The binder covers a patch of loops and short helical stretches on a TlpA family protein disulfide reductase from Myxococcia. This surface offers a tyrosine, several acidic side chains, exposed backbone groups and a cluster of alanines beside a proline.

The target sequence is: MRALFPVGAVVWALAASCGAGQGAAASLGPASDFSLRTTDGETFRMGDHLGREVIVMSFWTSYCPSCRNELQALQGLYEELSGAGLLVLAVALDAPETVADVRTVSRRLGFTFPVLLDEESRVAALYNPRAATPFTVLIDGSGRRVWAHEGFVPGDFEELEAKVRALLAERAAGVVEGAGDR

We start from a 65-residue minibinder with two helices joined by a loop: MSKEYYERKYKKTYKKYKKLKKKLKRYRRRGLRPNDDPEVRRDYQRLNKLRSKLQAYIYALEEFA

The predicted pose of the binder on its target:
């Protein structure tokens, strides 16, 4: 599985994302496992969710206005679709100097999805090595990265939402077909 | 790339990281916050980039263990 995330794969992934929207053909490789603390002091373990939910990872900071706008839109989508197998993860890149603001902002904006603290950039180094914010990674129900996007401009959310719904439909079809085996 | 290459890159990047952390301390002492000041916000974003690089060098060095 080593070929899935080498530096050379970044070049491949960019080329694939330019030419495709197809799920498996456009795969960026398996998503990496990790553990992080939440703003509530709990431990989040990604390995409990890979291969189960469709996952949107949004990298943000408490002081990034466009990040807050994207996460507010994701909160609406999460409210609609979490029961259908959508998981949203807000991965905060705030340094220790501003990390206390992550909980404050999350409460003020009403986020109910897990808000994760990546104070040491351990998860950013795996998924978002440029530490861009906003930066969004989409992981399908089989635990594979299928899309990544830097920035948040008008139209970006509609594209993300369409991809999420398509992946949830694919997940639901697989769950129904495999229900006797599970 | 060699182990010594990544050790040298880490050391250089860590120096930049430490200098920037001191600058951020000065911002905090002056009450300057990244939410309110674009220059402060840009320096916090730079800090995140340096930290991500440091962690990536750590991962690369683990491959030589």
């Amino acid at each position: 599985m080593r070929a899935l995330f080498p530096v050379g794969a970044v070049v491949w992934a960019l080329a694939a994302s330019c030419g495709a929207g197809q799920g498996a053909a456009a795969s960026l490789g398996p998503a990496s496992d990790f553990s992080l603390r939440t703003t509530d002091g709990e431990t989040f373990r990604m390995g409990d969710h890979l291969g189960r939910e469709v996952i949107v990872m949004s990298f943000w900071t408490s002081y990034c206005p466009s990040c807050r706008n994207e996460l507010q839109a994701l909160q609406g989508l999460y409210e609609e679709l979490s029961g259908a197998g959508l998981l949203v993860l807000a991965v905060a890149l705030d340094a220790p100097e501003t990390v206390a603001d992550v909980r404050t902002v999350s409460r003020r904006l009403g986020f109910t999805f897990p808000v994760l603290l990546d104070e040491e950039s351990r998860v950013a180094a795996l998924y978002n090595p440029r530490a861009a914010t906003p930066f969004t990674v989409l992981i399908d129900g089989s635990g594979r990265r299928v899309w990544a996007h830097e920035g948040f401009v008008p139209g970006d959310f509609e594209e993300l939402e369409a991809k999420v719904r398509a992946l949830l439909a694919e997940r639901a079809a697989g769950v129904v077909e495999g229900a006797g085996d599970r | 790339m060699s182990k010594e290459y990544y050790e040298r890159k880490y050391k250089k990047t860590y120096k930049k990281y430490k200098k920037l952390k001191k600058k951020l301390k000065r911002y905090r002492r002056r009450g300057l916050r990244p939410n309110d000041d674009p220059e402060v916000r840009r320096d916090y974003q730079r800090l995140n980039k340096l930290r991500s690089k440091l962690q990536a060098y750590i991962y690369a060095l683990e491959e030589f263990a």

All structures and outcomes here are computed, so each verdict reflects a prediction rather than a measured affinity. Each step mutates the parent sequence, meaning the best design so far.

Step 1 is Y44H/N48Y, in binder helix 2. Y44 rests against target Y63, E97 and T98, while N48 hydrogen-bonds to target Y63 and the L93 backbone. With both mutations in place, the binder is predicted to underperform the parent sequence, which we keep. The variant has no reliable modelled placement. A bulky tyrosine may disrupt the asparagine's hydrogen bonds, but the mutations cannot be judged separately.

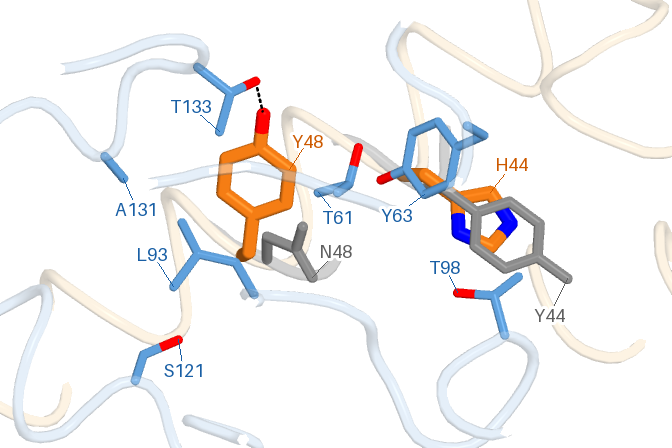
Y44H/N48Y near target Y63, L93 and T98, with old side chains in gray, new ones in orange and target residues in blue. Dashes in these pictures mark polar contacts in a single prediction; the text follows the consensus of the predictions, so the two can differ.

Step 2 is R41K/Y44H/S52V, also in helix 2. R41 touches target Y63, Y44 touches Y63, E97 and T98, and S52 hydrogen-bonds to the target's P129 backbone. This variant, set against the parent sequence, is a far stronger predicted binder and becomes the new parent.

K41 and H44 both lie against target Y63, and V52 nestles among target A124, A125, P129 and A131. Binder K49 gains a hydrogen bond to the R130 backbone and contact with A131, while binder R28 loses its salt bridge to E97. Valine plausibly suits this small nonpolar hollow better than serine, although the credit belongs to the three mutations together.

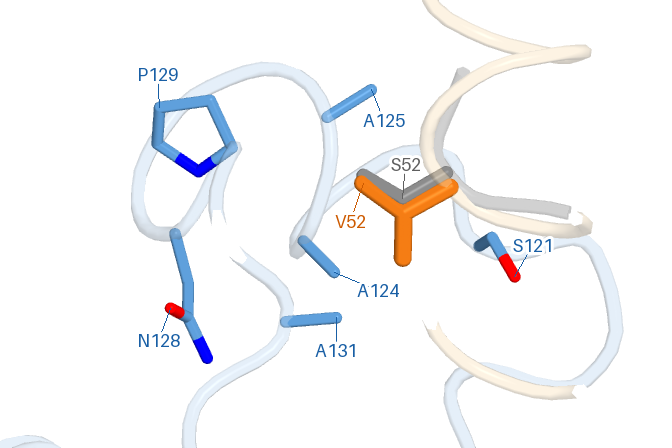
S52V beside target A124, A125, P129 and A131.

Step 3, V52D, changes only the valine in that hollow. Per the model, binding moves sharply downward, and valine stays. No dependable bound arrangement emerges. The likely cost is stripping water from a carboxylate among alanines and proline, which cannot compensate its charge.

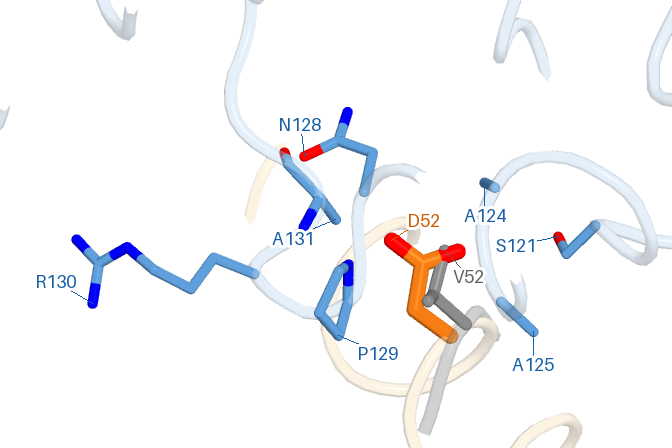
V52D, overlaid on the parent's pose, near target A124, A125, P129 and A131.

Step 4, P34F, replaces a proline in the binder's loop that leans on target Y63. What it does, basically, is greatly reduce predicted binding, so it is dropped. The new contacts are uncertain. Proline restricts the backbone and may shape the loop around Y63 in a way phenylalanine cannot.

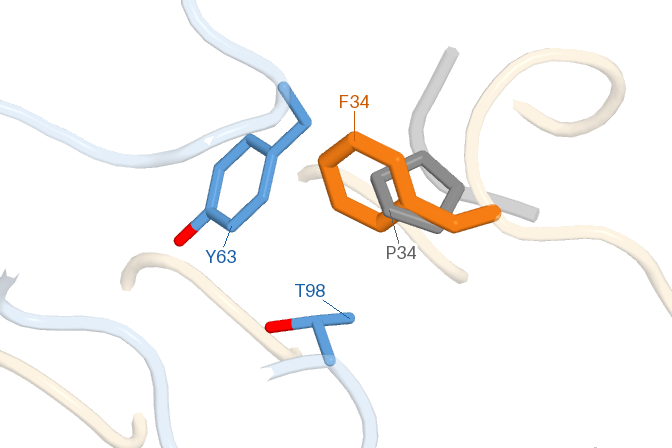
P34F with target Y63 and T98.

Step 5 is H44G/R51Y/V52L. H44 touches target Y63 and V52 occupies the hollow. Its helix 2 neighbor R51 contacts target A95 and hydrogen-bonds to the backbone of L93 and E119. The variant's affinity is estimated to be far lower than that of the parent sequence, which stands. Without a trustworthy complex we can only list suspects: glycine weakens helices, tyrosine cannot reproduce arginine's spread of hydrogen-bond donors, and leucine may crowd the hollow.

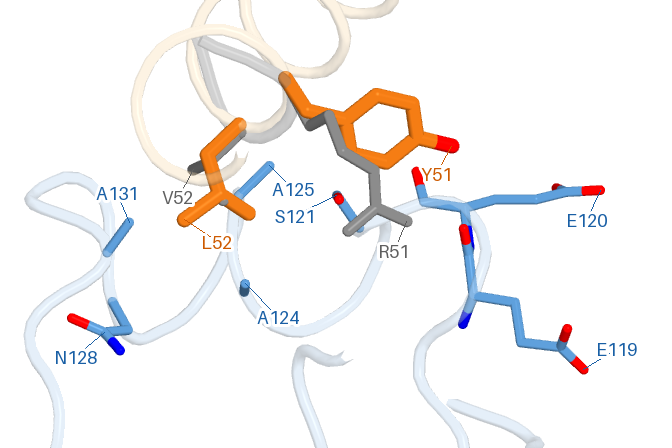
R51Y/V52L, overlaid on the parent's pose, near target E119, S121, A124 and A125.

Step 6 is K41E/N48S/Y59W. K41 touches target Y63, and N48 links Y63 to L93. Farther along helix 2, Y59 lies on target R122, A125 and L126 and hydrogen-bonds to the R122 backbone. The prediction flags a possible large loss of affinity, and the set is discarded.

E41 still touches Y63. S48 keeps the bond to L93 but loses the one to Y63, and W59 keeps its packing without the hydrogen bond. Binder R51 also loses its bond to L93. These missing polar links may outweigh a new one from the binder's H44 backbone to Y63.

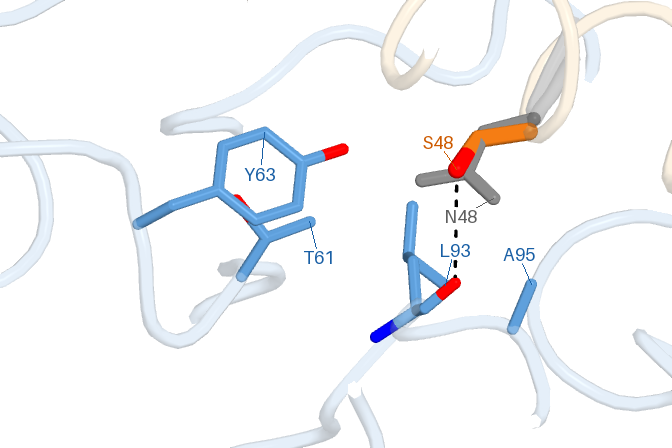
N48S with target T61, Y63, L93 and A95.

Step 7, V52Y/Y59Q, alters the valine in the hollow and the tyrosine over target R122, A125 and L126. With these in place, the binder is predicted to fall far short of the parent sequence, so neither is kept. Its position on the target is unresolved. Tyrosine is probably too large at 52, and glutamine gives up a broad ring surface at 59.

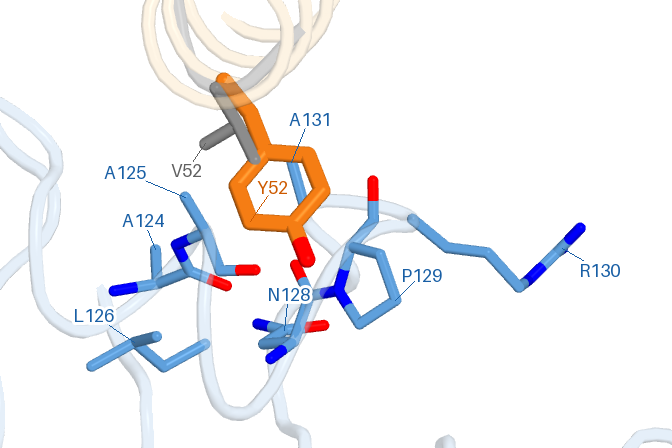
V52Y, overlaid on the parent's pose, near target A124, A125, P129 and A131.

Step 8 is K21H/R51S. K21, in helix 1, only grazes target E97, whereas R51 bonds to the backbone of L93 and E119. Set against the parent sequence, the variant is modelled as a far weaker binder and is dropped. It cannot be placed reliably. Serine is too short to span the same backbone groups, making R51S the likelier cause, though it is not isolated.

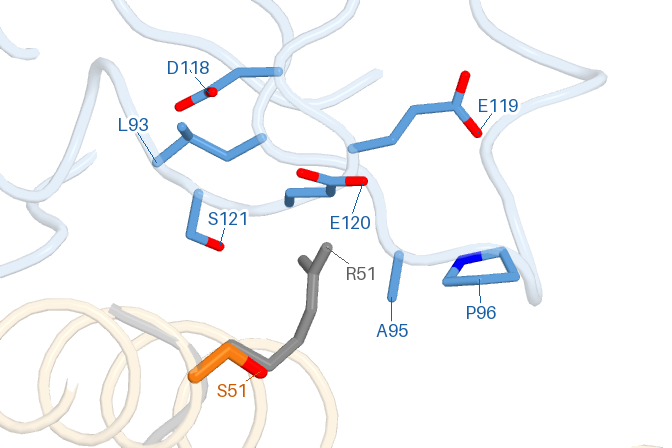
R51S, overlaid on the parent's pose, near target L93, A95 and E119.

Step 9, P34L/K41T/Q45I, surrounds target Y63, which P34 and K41 press against and Q45 just brushes. Per the model, binding moves downward, and the parent sequence stays. L34 still contacts Y63, but T41 and I45 hardly reach it. Losing lysine's long side chain or proline's rigidity could account for the decline.

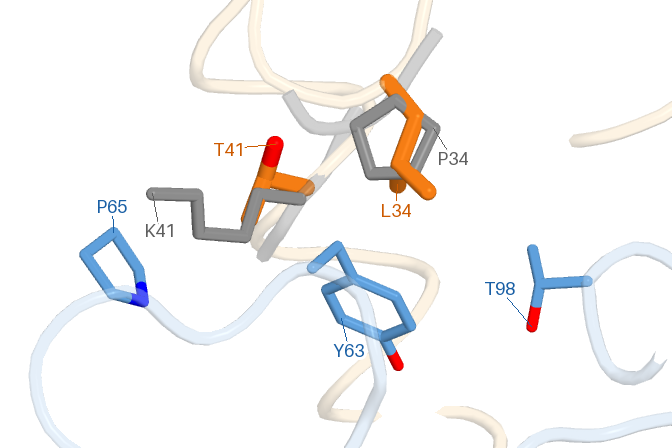
P34L/K41T with target Y63, P65 and T98.

Step 10 is K21R/R51Y/V52T. K21 skims target E97, R51 holds the L93 and E119 backbone, and V52 fills the hollow. What the combination does is cut predicted binding severely, and it is set aside. No credible contacts can be read. Threonine has valine's shape but brings a hydroxyl into nonpolar surroundings, which may compound the loss of arginine at 51.

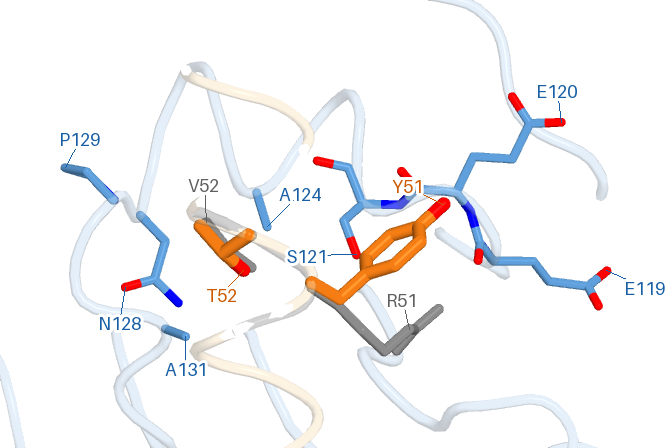
R51Y/V52T, overlaid on the parent's pose, near target E119, A124, P129 and A131.

Step 11 is R28D/P34G/K41R. R28, in helix 1, has only glancing contact with target E97, while P34 and K41 flank Y63. Affinity is estimated to be far lower than that of the parent sequence, which we retain. The bound geometry is uncertain. K41R restores the starting residue, while aspartate may repel E97 and glycine may loosen the loop.

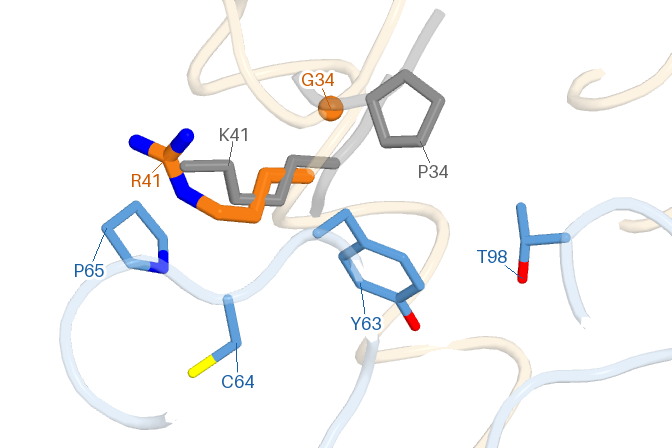
P34G/K41R with target Y63, C64, P65 and T98.

Step 12, N35Q, lengthens a binder loop residue that sits against target Y63. The prediction flags a possible affinity gain, and the mutation joins the parent sequence. Q35 makes only faint contact with target Y63 and D101, so the contacts do not explain the improvement.

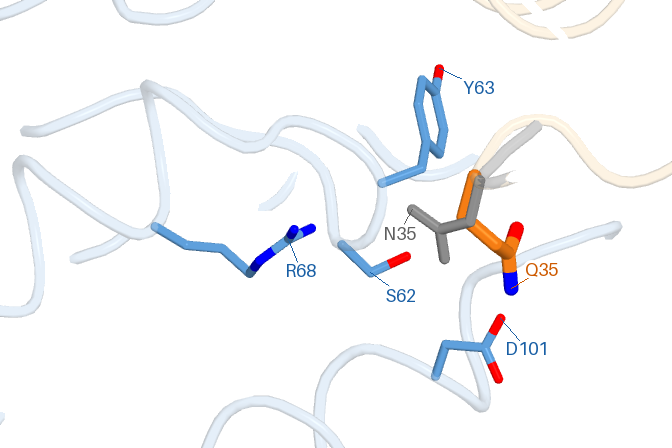
N35Q with target S62, Y63, R68 and D101.

Step 13 is H44Q/R51F/Y59A. H44 contacts target Y63, R51 bonds to L93 and E119, and Y59 covers R122, A125 and L126. With these mutations in place, the binder is expected to perform far below the parent sequence, and none carries forward. No convincing complex is found. Phenylalanine's side chain cannot donate hydrogen bonds and alanine covers little surface, so several attachments may weaken at once.

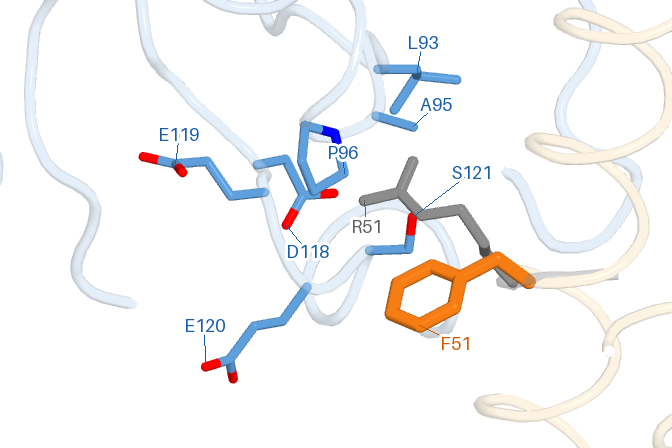
R51F with target L93, A95 and E119.

Step 14, R51V/Q55V, replaces the same backbone-binding arginine and, one helical turn away, a glutamine lying on target S121, R122 and A125. Against the parent sequence, this is a far weaker predicted binder and is discarded. V51 scarcely reaches S121, V55 retains only A125, and binder N48 loses its hold on L93. Valine seems too short and nonpolar to maintain this network.

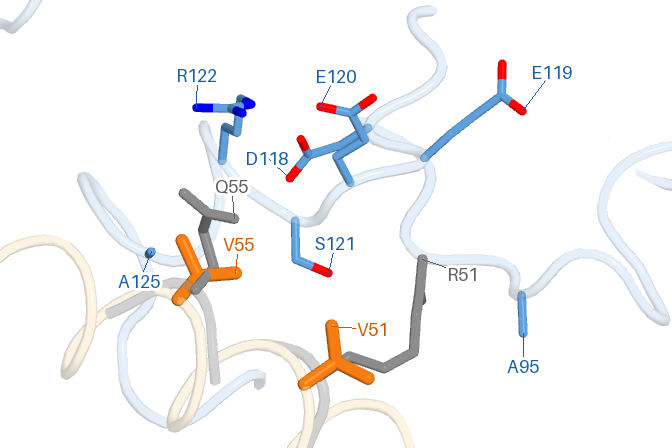
R51V/Q55V with target E119, S121, R122 and A125.

Step 15, Q45E/L47Y, changes two marginal contacts in helix 2: Q45 brushes target Y63, and L47 grazes A95 and E97. Per the model, binding moves upward, and both mutations are kept. E45 remains peripheral, but Y47 lies against A95 and E97 and hydrogen-bonds to E97, while binder N48 loses its packing on L93. The tyrosine's ring and hydroxyl offer the more plausible explanation, though Q45E may contribute.

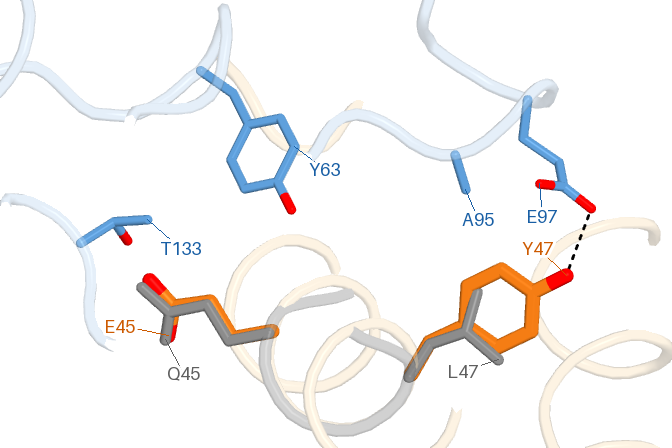
Q45E/L47Y with target Y63, A95 and E97.

The best design overall carries N35Q/R41K/Y44H/Q45E/L47Y/S52V. It is predicted to bind far better than the start, and its interface is modelled with confidence.

Its sequence is: MSKEYYERKYKKTYKKYKKLKKKLKRYRRRGLRPQDDPEVKRDHERYNKLRVKLQAYIYALEEFA

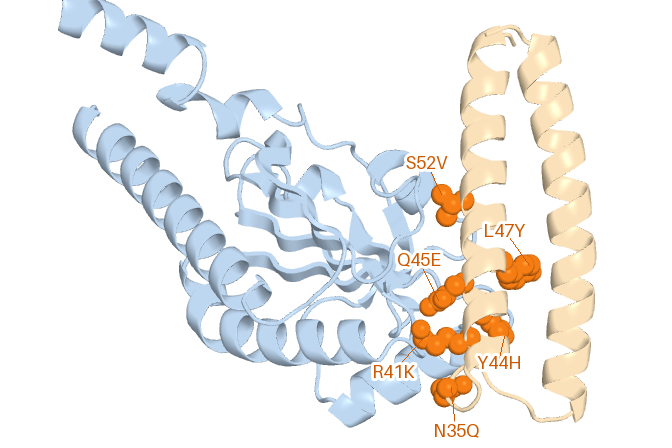
The final complex, with the target in pale blue, the binder in pale orange and side chains that differ from the start as orange spheres.

For this target, the predictions favor an interface carried mainly by binder helix 2. Position 52 needs a compact nonpolar side chain, valine here, for the hollow formed by target A124, A125, P129 and A131. Around it, the favored binder residues hydrogen-bond to exposed target backbone: R51 to L93 and E119, K49 to R130, and Y59 to R122. Binder Q55 and Y59 also cover the target helix around A125, and Y47 adds a ring and a hydrogen bond at target E97.

Target Y63 is enclosed by binder P34, Q35, K41 and H44 and hydrogen-bonded by N48. In the final model, Q35 also bonds to target D101.

The predictions argue most directly against aspartate at binder position 52 and phenylalanine at 34. Every variant replacing N48, R51 or Y59 also fares worse, always alongside other mutations, so the cautious course is to preserve their reach and hydrogen bonds.